The starting design is an antibody Fv whose heavy chain (HC) and light chain (LC) sit across several strands and adjoining loops of its target, the effector component of propane 2-monooxygenase.

Target sequence: MTSVGGLDSTYNFVGIVMARSAEGDAVADALRGKPGVEIIQQPAFWDIRAADKLEIDYDEVSEELGIDVDAYTIQHEMSTHYGRMVTTDDKLILFGDPIEAMNFLNGDT

Starting design: VH: EVQLVQSGAEVKKPGASVKVSCKASGYNFNKYAMHWVRQAPGQGLEWIGYILPFAGTATYRRKFQGRVTMTADTSTSTVYMELSSLRSEDTAVYYCARGSDDPPGLAYWGQGTLVTVSS VL: DVQVTQSPSSLSASVGDRVTITCRSSQSVQYRNGENLLSWYLHKPGKAPQLLIYEASNRLSGVPDRFSGSGSGTDFTLTISSLQPEDFATYYCQQDYSLPLTFGQGTKVEIK

Predicted starting complex, target first:
Amino acid sequence: MTSVGGLDSTYNFVGIVMARSAEGDAVADALRGKPGVEIIQQPAFWDIRAADKLEIDYDEVSEELGIDVDAYTIQHEMSTHYGRMVTTDDKLILFGDPIEAMNFLNGDT
Amino acid sequence: EVQLVQSGAEVKKPGASVKVSCKASGYNFNKYAMHWVRQAPGQGLEWIGYILPFAGTATYRRKFQGRVTMTADTSTSTVYMELSSLRSEDTAVYYCARGSDDPPGLAYWGQGTLVTVSS
Amino acid sequence: DVQVTQSPSSLSASVGDRVTITCRSSQSVQYRNGENLLSWYLHKPGKAPQLLIYEASNRLSGVPDRFSGSGSGTDFTLTISSLQPEDFATYYCQQDYSLPLTFGQGTKVEIK
Repeated sequence: MTSVGGLDSTYNFVGIVMARSAEGDAVADALRGKPGVEIIQQPAFWDIRAADKLEIDYDEVSEELGIDVDAYTIQHEMSTHYGRMVTTDDKLILFGDPIEAMNFLNGDT
Repeated sequence: EVQLVQSGAEVKKPGASVKVSCKASGYNFNKYAMHWVRQAPGQGLEWIGYILPFAGTATYRRKFQGRVTMTADTSTSTVYMELSSLRSEDTAVYYCARGSDDPPGLAYWGQGTLVTVSS
Repeated sequence: DVQVTQSPSSLSASVGDRVTITCRSSQSVQYRNGENLLSWYLHKPGKAPQLLIYEASNRLSGVPDRFSGSGSGTDFTLTISSLQPEDFATYYCQQDYSLPLTFGQGTKVEIK
């Protein structure tokens, strides 16, 4: 038993750790309030988590930051992530299930 | 009640390694980062790095990169910090401290572990 | 790296005195929403550091009202309005805006 106080402790969490730079803050702000996304403020960084899958839409981050954002912008300010990272033309996706990630790359999803 | 209980004092020779443990209780071990901070005699506080226990991923201050390894055992709610190639200037009290979002910062600290490096 | 510098390095004071310690960061530690990511700690020999103030001005639950924090951006102050015997300790500011986390060099408050 690993759960305490109603928190669901699952090993299928995906997430991204973003520095508190302008870019990192913009990623957190773009994701704040989205269903299933938990943003944990730690000293000096955002730990942004979701069960199973996390999607980061570049246009939404660009809107928060005020300049164009791509996968390299986000990865430059990322200290680490957990889950299988896939980058596309319009979003960065973290998959908890490597089979789902593979199916996405093969066009199944 | 959040508690962080660390392993006991260690005496090491230069070139050896030390592994300090920090056992956590009273909260969801997997939610928060565990930080390590040290204080050498007569010196201020120095941050070493942190670990995210559930993911096993860690970030280290540059000066410790290559000499420090942090690990976590979720089955025992324990984090470990191993520091290798010890020098006399690594003599310090080593603290684990839990990161937090309410309140933000390092609100919960272990009691400290004295590591003495002497020939 | 963001560096934080405290002033003074040490001071002597009597019980009942008002004590003021300043902390200056090498760059702004203010988040876009106005929150200042600066903390104050109390540290006594043989004990773990104790968080007093977070986000520049918020007192941690259980910390006496005589402790207050203020400031924004790069300039911050810890004030102890009426020093008590248990307040003789070393105080550290710490920025938690960016990694590496950095502490000021400490301010030792001693009995006059």

Residues are numbered sequentially along each chain, not by an antibody scheme. Every structure and effect described here comes from computational prediction, and none has been confirmed by experiment.

The target's Pro43 lies among HC His35, HC Leu106, LC Asp96 and LC Leu101, and the backbone of neighbouring Ala44 hydrogen-bonds to that of LC Asp96. CDR-H1 meets the target's Glu38, Ile40 and Arg49, while CDR-H2 covers its aromatic residues Phe13, Phe45 and Tyr82. CDR-L1 reaches a charged patch of the target that includes Arg20, Asp25, Asp29 and Glu64.

## Variant 1: LC Tyr97

Tryptophan in place of LC Tyr97 is predicted to leave binding about the same. The tyrosine, in CDR-L3, rests against the target's Arg20, whereas the larger ring only grazes Arg20 and Ala44. The extra aromatic surface finds no close partner, and tyrosine stays.

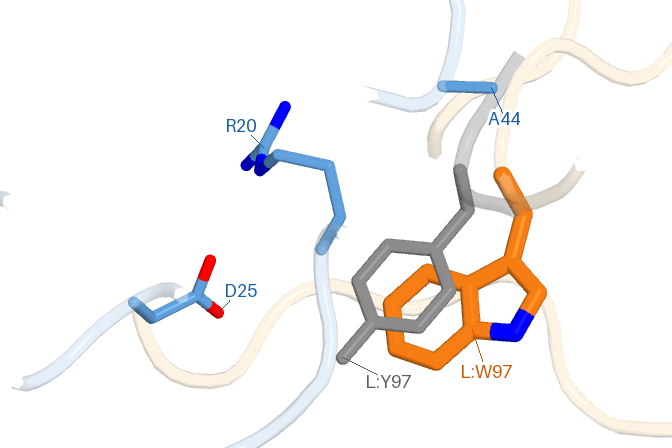
Tryptophan (orange) in place of LC Tyr97 (gray), with the target's Arg20, Asp25 and Ala44 in blue. These views use one predicted model apiece and draw its polar contacts as dashes; the discussion ignores those that don't recur across predictions.

## Variant 2: LC Glu55

With methionine in place of LC Glu55, the predicted effect is neutral. This CDR-L2 glutamate only brushes the target's Gln41, and methionine makes no lasting contact. HC His35 also loses touch with the target's Pro43. The position appears peripheral, and the substitution is dropped.

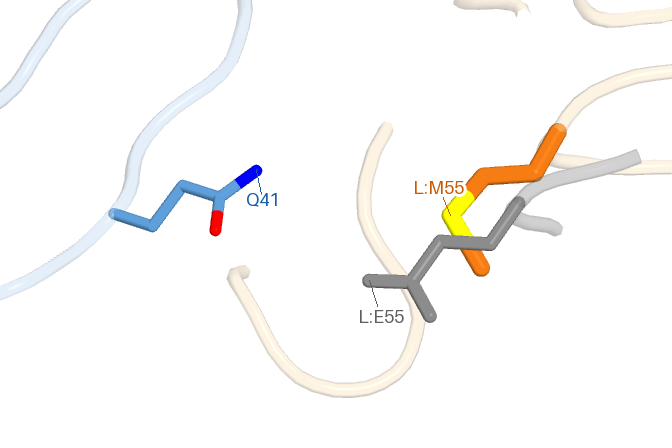
Methionine in place of LC Glu55, shown with the target's Gln41.

## Variant 3: HC Thr57

Isoleucine in place of HC Thr57 is predicted to strengthen binding. Threonine at this CDR-H2 position hardly reaches the target's Thr80, but isoleucine lies against both Thr80 and Tyr82. A larger, fully nonpolar side chain plausibly covers this strand surface better. Elsewhere, LC Glu35 gains a salt bridge to the target's Arg20, and LC Arg32 loses one to its Asp29. This becomes the best design so far.

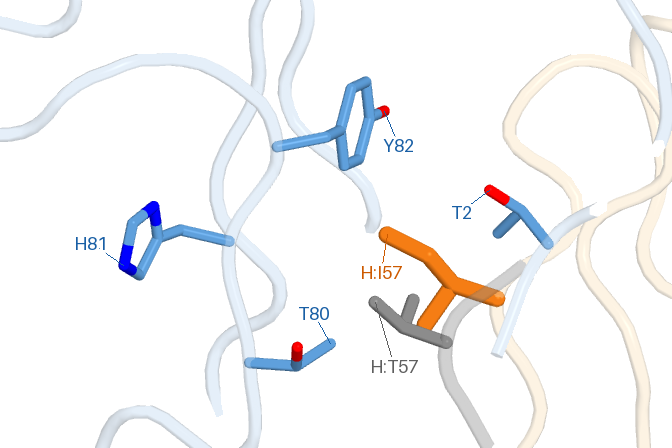
Isoleucine in place of HC Thr57, with the target's Thr80, His81 and Tyr82.

## Variant 4: HC Lys31

Arginine in place of HC Lys31 makes little predicted difference. In the best design so far, this CDR-H1 lysine contacts the target's Ile40 and makes a backbone hydrogen bond to Arg49. Arginine keeps both, adding a salt bridge to the target's Glu38 and a backbone hydrogen bond to Gln42. The new polar contacts may only repay the cost of displacing water. Lysine is retained.

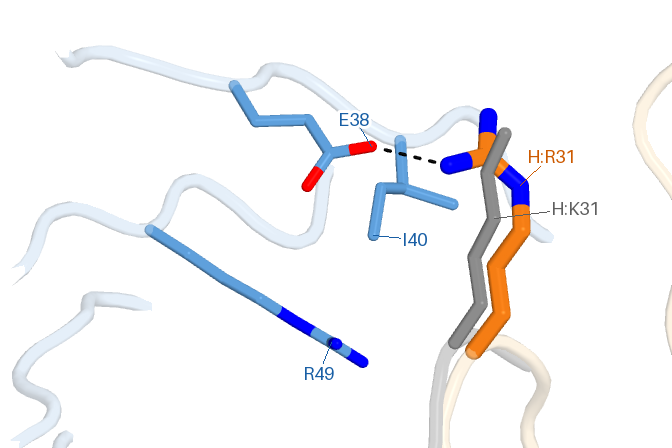
Arginine in place of HC Lys31, with the target's Glu38, Ile40 and Arg49.

## Variant 5: HC Leu52 and LC Tyr31

Tyrosine in place of HC Leu52, together with aspartate in place of LC Tyr31, gives a large predicted loss. In CDR-H2, leucine skims the target's Val17, Asp47 and Tyr82; tyrosine presses against Asp47, Arg49 and Tyr82 and hydrogen-bonds to the first two. In CDR-L1, aspartate turns a contact with the target's Arg20 into a salt bridge, but sits near its negatively charged Asp25. Crowding at one site or repulsion at the other could be responsible, and neither substitution is kept.

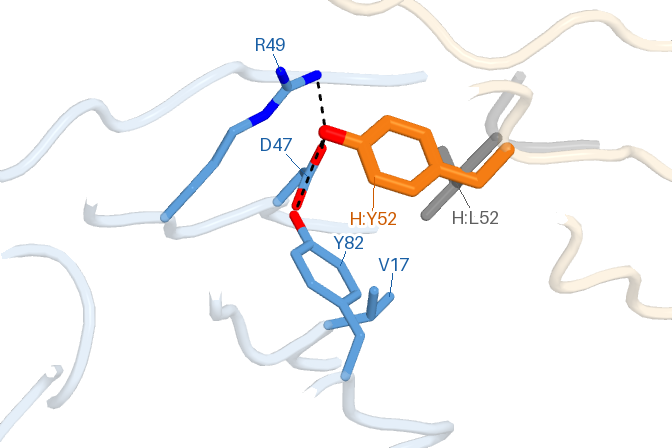
Tyrosine in place of HC Leu52, with the target's Val17, Asp47, Arg49 and Tyr82.

## Variant 6: HC Ser100

Arginine in place of HC Ser100 is predicted to weaken binding. The small CDR-H3 serine lightly touches the target's Gln41, Gln42 and Pro43, while arginine only brushes Gln41. HC Asp101 loses its contact with that glutamine, and HC Pro104 gains one with the proline. The loop may be shifting to accommodate a long, charged side chain, so serine stays.

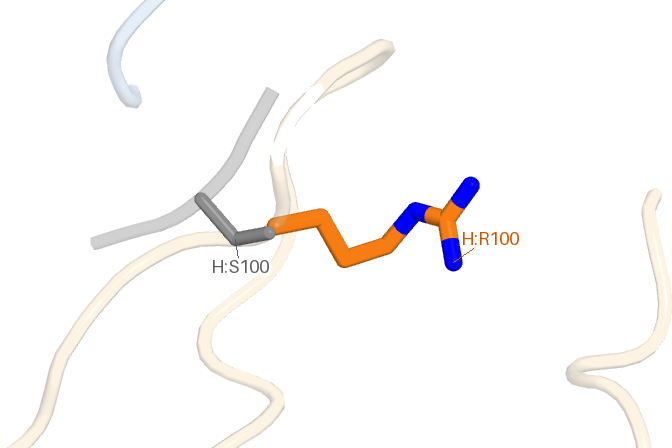
Arginine in place of HC Ser100, with no target residue near enough to be drawn.

## Variant 7: LC Tyr31

Leucine in place of LC Tyr31 brings a predicted gain. Both side chains lie against the target's Arg20. Elsewhere, HC Leu52 settles onto the target's Asp47, and LC Glu35 loses its salt bridge to Arg20. Leucine may suit the arginine's hydrocarbon stem, though the contacts do not clearly explain the result. It joins HC Ile57 in the best design so far.

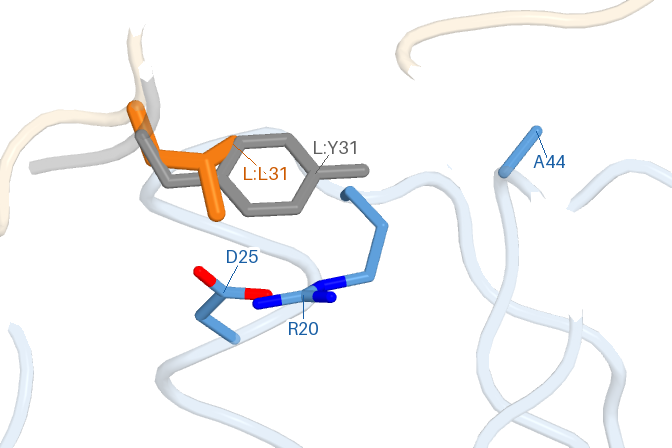
Leucine in place of LC Tyr31, with the target's Arg20, Asp25 and Ala44.

## Variant 8: LC Leu99

For phenylalanine in place of LC Leu99, the predicted effect is strongly negative. This CDR-L3 leucine contacts the target's Ala44, and phenylalanine reaches Phe45 as well, while HC Leu52 comes away from the target's Asp47. The rigid ring may disturb the fit around the target loop despite touching more of it. Leucine remains.

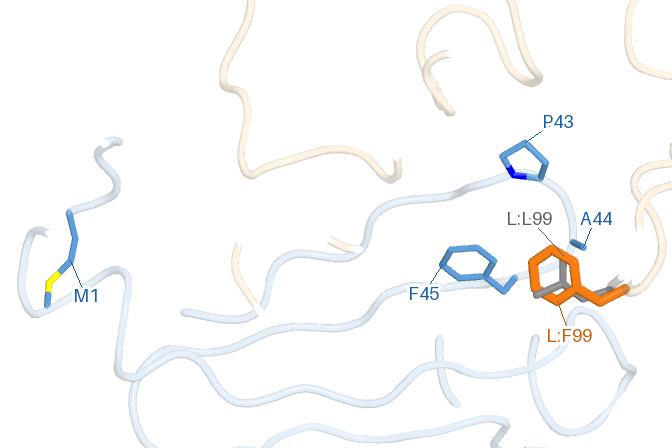
Phenylalanine in place of LC Leu99, with the target's Pro43, Ala44 and Phe45.

## Variant 9: LC Arg32 and LC Leu99

Tyrosine in place of LC Arg32 and valine in place of LC Leu99 are together predicted to weaken binding. Arginine grazes the target's Ala22 and Leu65, whereas tyrosine rests on Ala22 and Asp25. The shorter valine exchanges close contact with the target's Ala44 for faint contact with Ala44 and Phe45, and HC Leu106 leaves its Pro43. A looser hold on that loop is a possible cause, but the two effects cannot be separated. Both substitutions are dropped.

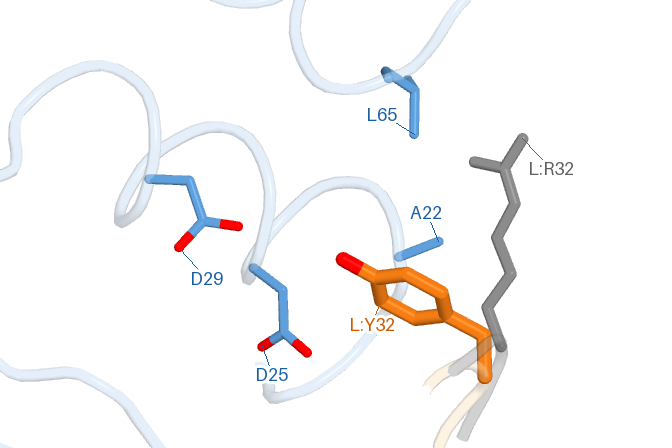
Tyrosine in place of LC Arg32, with the target's Ala22, Asp25, Asp29 and Leu65.

## Variant 10: HC Ala33

Leucine in place of HC Ala33 produces a large predicted loss. The alanine, in CDR-H1, sits directly against the target's Gln42. With leucine, the complex cannot be modelled reliably, so its contacts are unknown. There is probably room for little more than a methyl group, and alanine is kept.

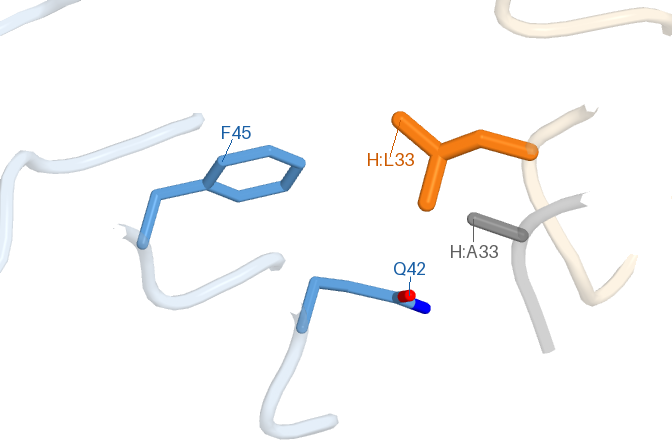
Leucine in place of HC Ala33, with the target's Gln42 and Phe45.

## Variant 11: HC Tyr50 and HC Thr59

Combining tryptophan in place of HC Tyr50 with tyrosine in place of HC Thr59 leaves predicted binding essentially unchanged. Tryptophan preserves the contact with the target's Phe45 and adds Val17. The new tyrosine reaches the target's Ser79, where threonine had no steady partner. However, HC Leu106 loses the target's Pro43, which may offset the wider CDR-H2 footprint. The pair is not carried forward.

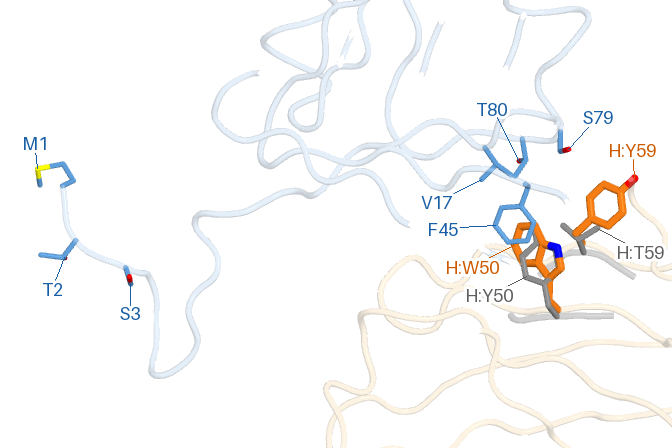
Tryptophan in place of HC Tyr50 and tyrosine in place of HC Thr59, with target residues including Val17, Phe45 and Ser79.

## Variant 12: HC Leu52

Histidine in place of HC Leu52 is predicted to weaken binding sharply. Like leucine, it lies against the target's Asp47, and it adds a hydrogen bond there and a contact with Tyr82. These contacts alone do not explain the loss. Both histidine here and tyrosine in variant 5 introduce a polar ring, which may be costly to bury or awkward to fit. Leucine stays.

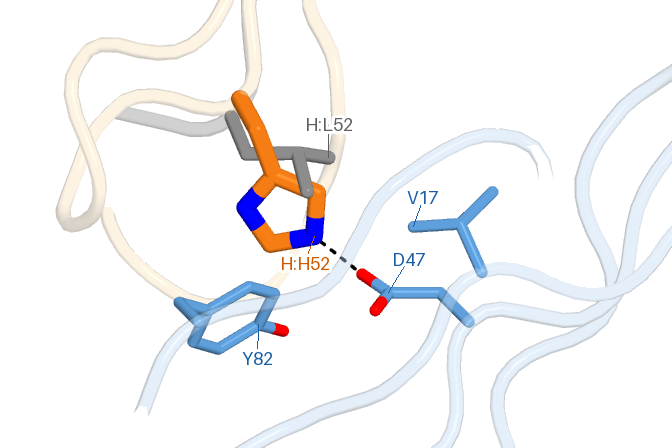
Histidine in place of HC Leu52, with the target's Val17, Asp47 and Tyr82.

## Variant 13: HC Ala55

The predicted effect of tyrosine in place of HC Ala55 is negative. This CDR-H2 alanine touches the target's Tyr82; tyrosine also reaches Gly15 and hydrogen-bonds to Asp47. Meanwhile, HC Leu52, HC Ile57 and HC Leu106 lose the target's Asp47, Tyr82 and Pro43, respectively. The large ring seems to make its contacts at the expense of existing ones, and it is not kept.

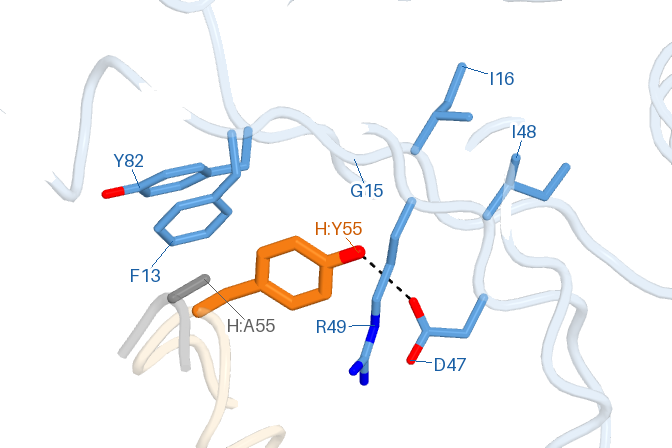
Tyrosine in place of HC Ala55, with target residues including Gly15, Asp47 and Tyr82.

## Variant 14: LC Asp96

Tyrosine in place of LC Asp96 yields no clear predicted gain or loss. Either CDR-L3 residue contacts the target's Pro43 and hydrogen-bonds to Ala44, although with tyrosine HC Leu106 slips off the proline. That hydrogen bond joins two backbones, which may explain why such different side chains are tolerated. Aspartate remains.

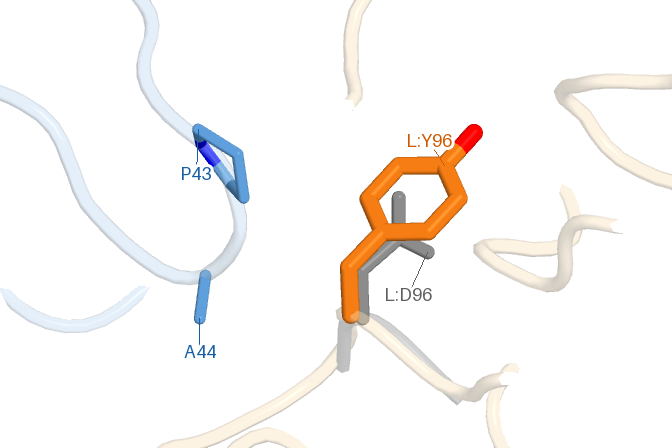
Tyrosine in place of LC Asp96, with the target's Pro43 and Ala44.

## Variant 15: HC Leu106

With isoleucine in place of HC Leu106, predicted binding holds about level. Both isomers give CDR-H3 a nonpolar surface against the target's Pro43, though HC Leu52 loses contact with the target's Asp47. Moving the branch point appears to matter little, and leucine is retained.

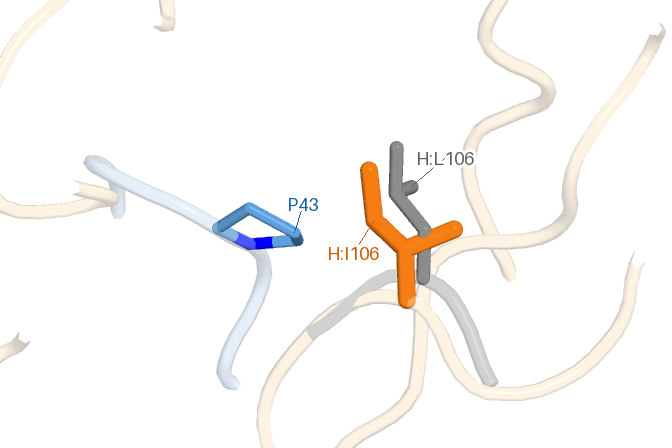
Isoleucine in place of HC Leu106, with the target's Pro43.

## Variant 16: HC Gly99 and LC Leu37

Valine in place of HC Gly99, paired with alanine in place of LC Leu37, has a positive predicted effect. In CDR-H3, glycine scarcely meets the target's Gln42 and Pro43, while valine fits against both. In CDR-L1, alanine gives up leucine's contact with the target's Arg20. HC Leu52 also gains the target's Tyr82, and HC Asp101 loses its Gln41. Valine may fill a gap, but neither substitution is tested alone. Both enter the best design so far.

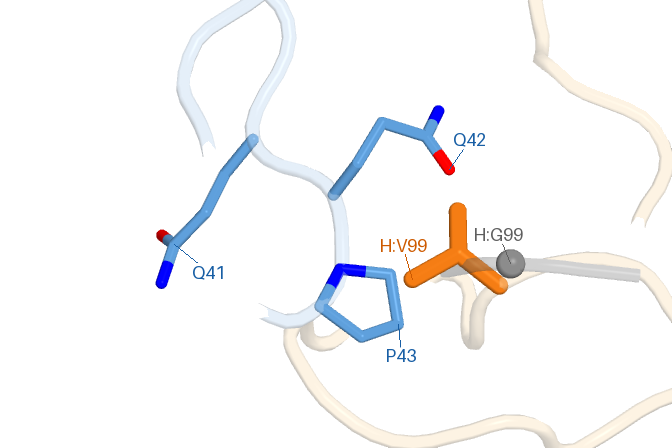
Valine in place of HC Gly99, with the target's Gln41, Gln42 and Pro43.

## Variant 17: HC Val99

Tyrosine in place of HC Val99 leads to a large predicted loss. It keeps valine's contacts with the target's Gln42 and Pro43 and extends to Gln41, but HC Leu106 loses the proline and HC Leu52 loses the target's Tyr82. A space that accepts glycine or valine is probably overfilled by a ring. Valine stays.

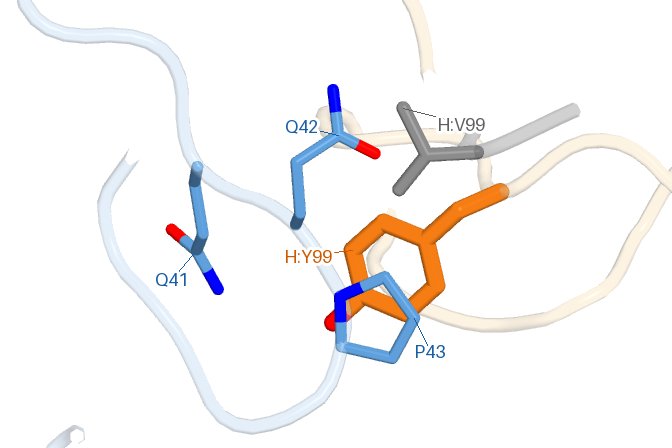
Tyrosine in place of HC Val99, with the target's Gln41, Gln42 and Pro43.

## Variant 18: HC Asn28

Arginine in place of HC Asn28 has no appreciable predicted effect. The CDR-H1 asparagine has no steady partner on the target. Arginine forms a salt bridge with the target's Glu38 but also approaches its positively charged Arg49, so attraction and repulsion may cancel. The substitution is not adopted.

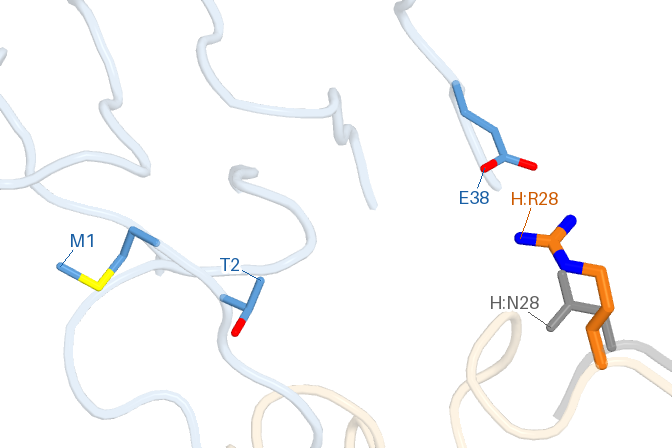
Arginine in place of HC Asn28, with the target's Met1, Thr2 and Glu38.

## The final design and what the target favors

The best design overall is variant 16, which carries isoleucine in place of HC Thr57, valine in place of HC Gly99, leucine in place of LC Tyr31 and alanine in place of LC Leu37. Together they give a large predicted gain over the start, with a confidently modelled interface.

Final design: VH: EVQLVQSGAEVKKPGASVKVSCKASGYNFNKYAMHWVRQAPGQGLEWIGYILPFAGIATYRRKFQGRVTMTADTSTSTVYMELSSLRSEDTAVYYCARVSDDPPGLAYWGQGTLVTVSS VL: DVQVTQSPSSLSASVGDRVTITCRSSQSVQLRNGENALSWYLHKPGKAPQLLIYEASNRLSGVPDRFSGSGSGTDFTLTISSLQPEDFATYYCQQDYSLPLTFGQGTKVEIK

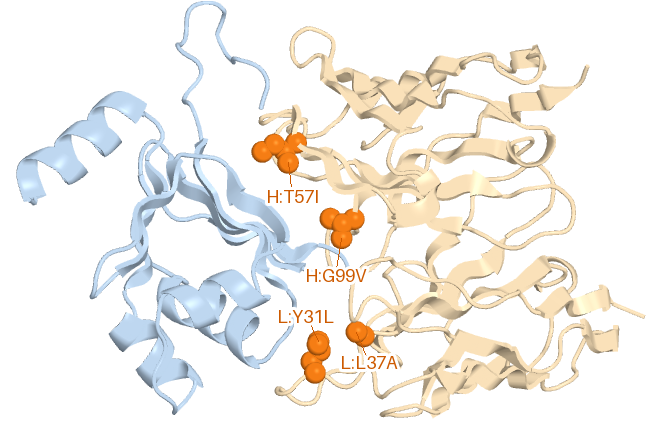
The whole final complex, with the target in pale blue, the binder in pale orange and the side chains that differ from the start as orange spheres.

The predictions favor a close, largely nonpolar fit around the target's Gln42, Pro43, Ala44 and Phe45. That means a small residue at HC 33, moderate aliphatic side chains at HC 99, HC 106, LC 99 and LC 101, and an aromatic ring at HC 50. Hydrogen bonds from HC His35 and the backbone of LC 96 complete this core.

Around the target's Tyr82, the favored arrangement is leucine at HC 52, alanine at HC 55 and isoleucine at HC 57, beside the unchanged HC Phe54. Lysine or arginine serves at HC 31, near the target's Glu38 and Ile40, while leucine is preferred to tyrosine at LC 31, against the target's Arg20.

The predictions disfavor rings at HC 52, HC 55, HC 99 and LC 99, added bulk at HC 33, and arginine at HC 100. Extra salt bridges to the target's Glu38 bring no predicted gain. Overall, they favor modest changes that fill available space, since larger side chains often win new contacts while loosening those already in place.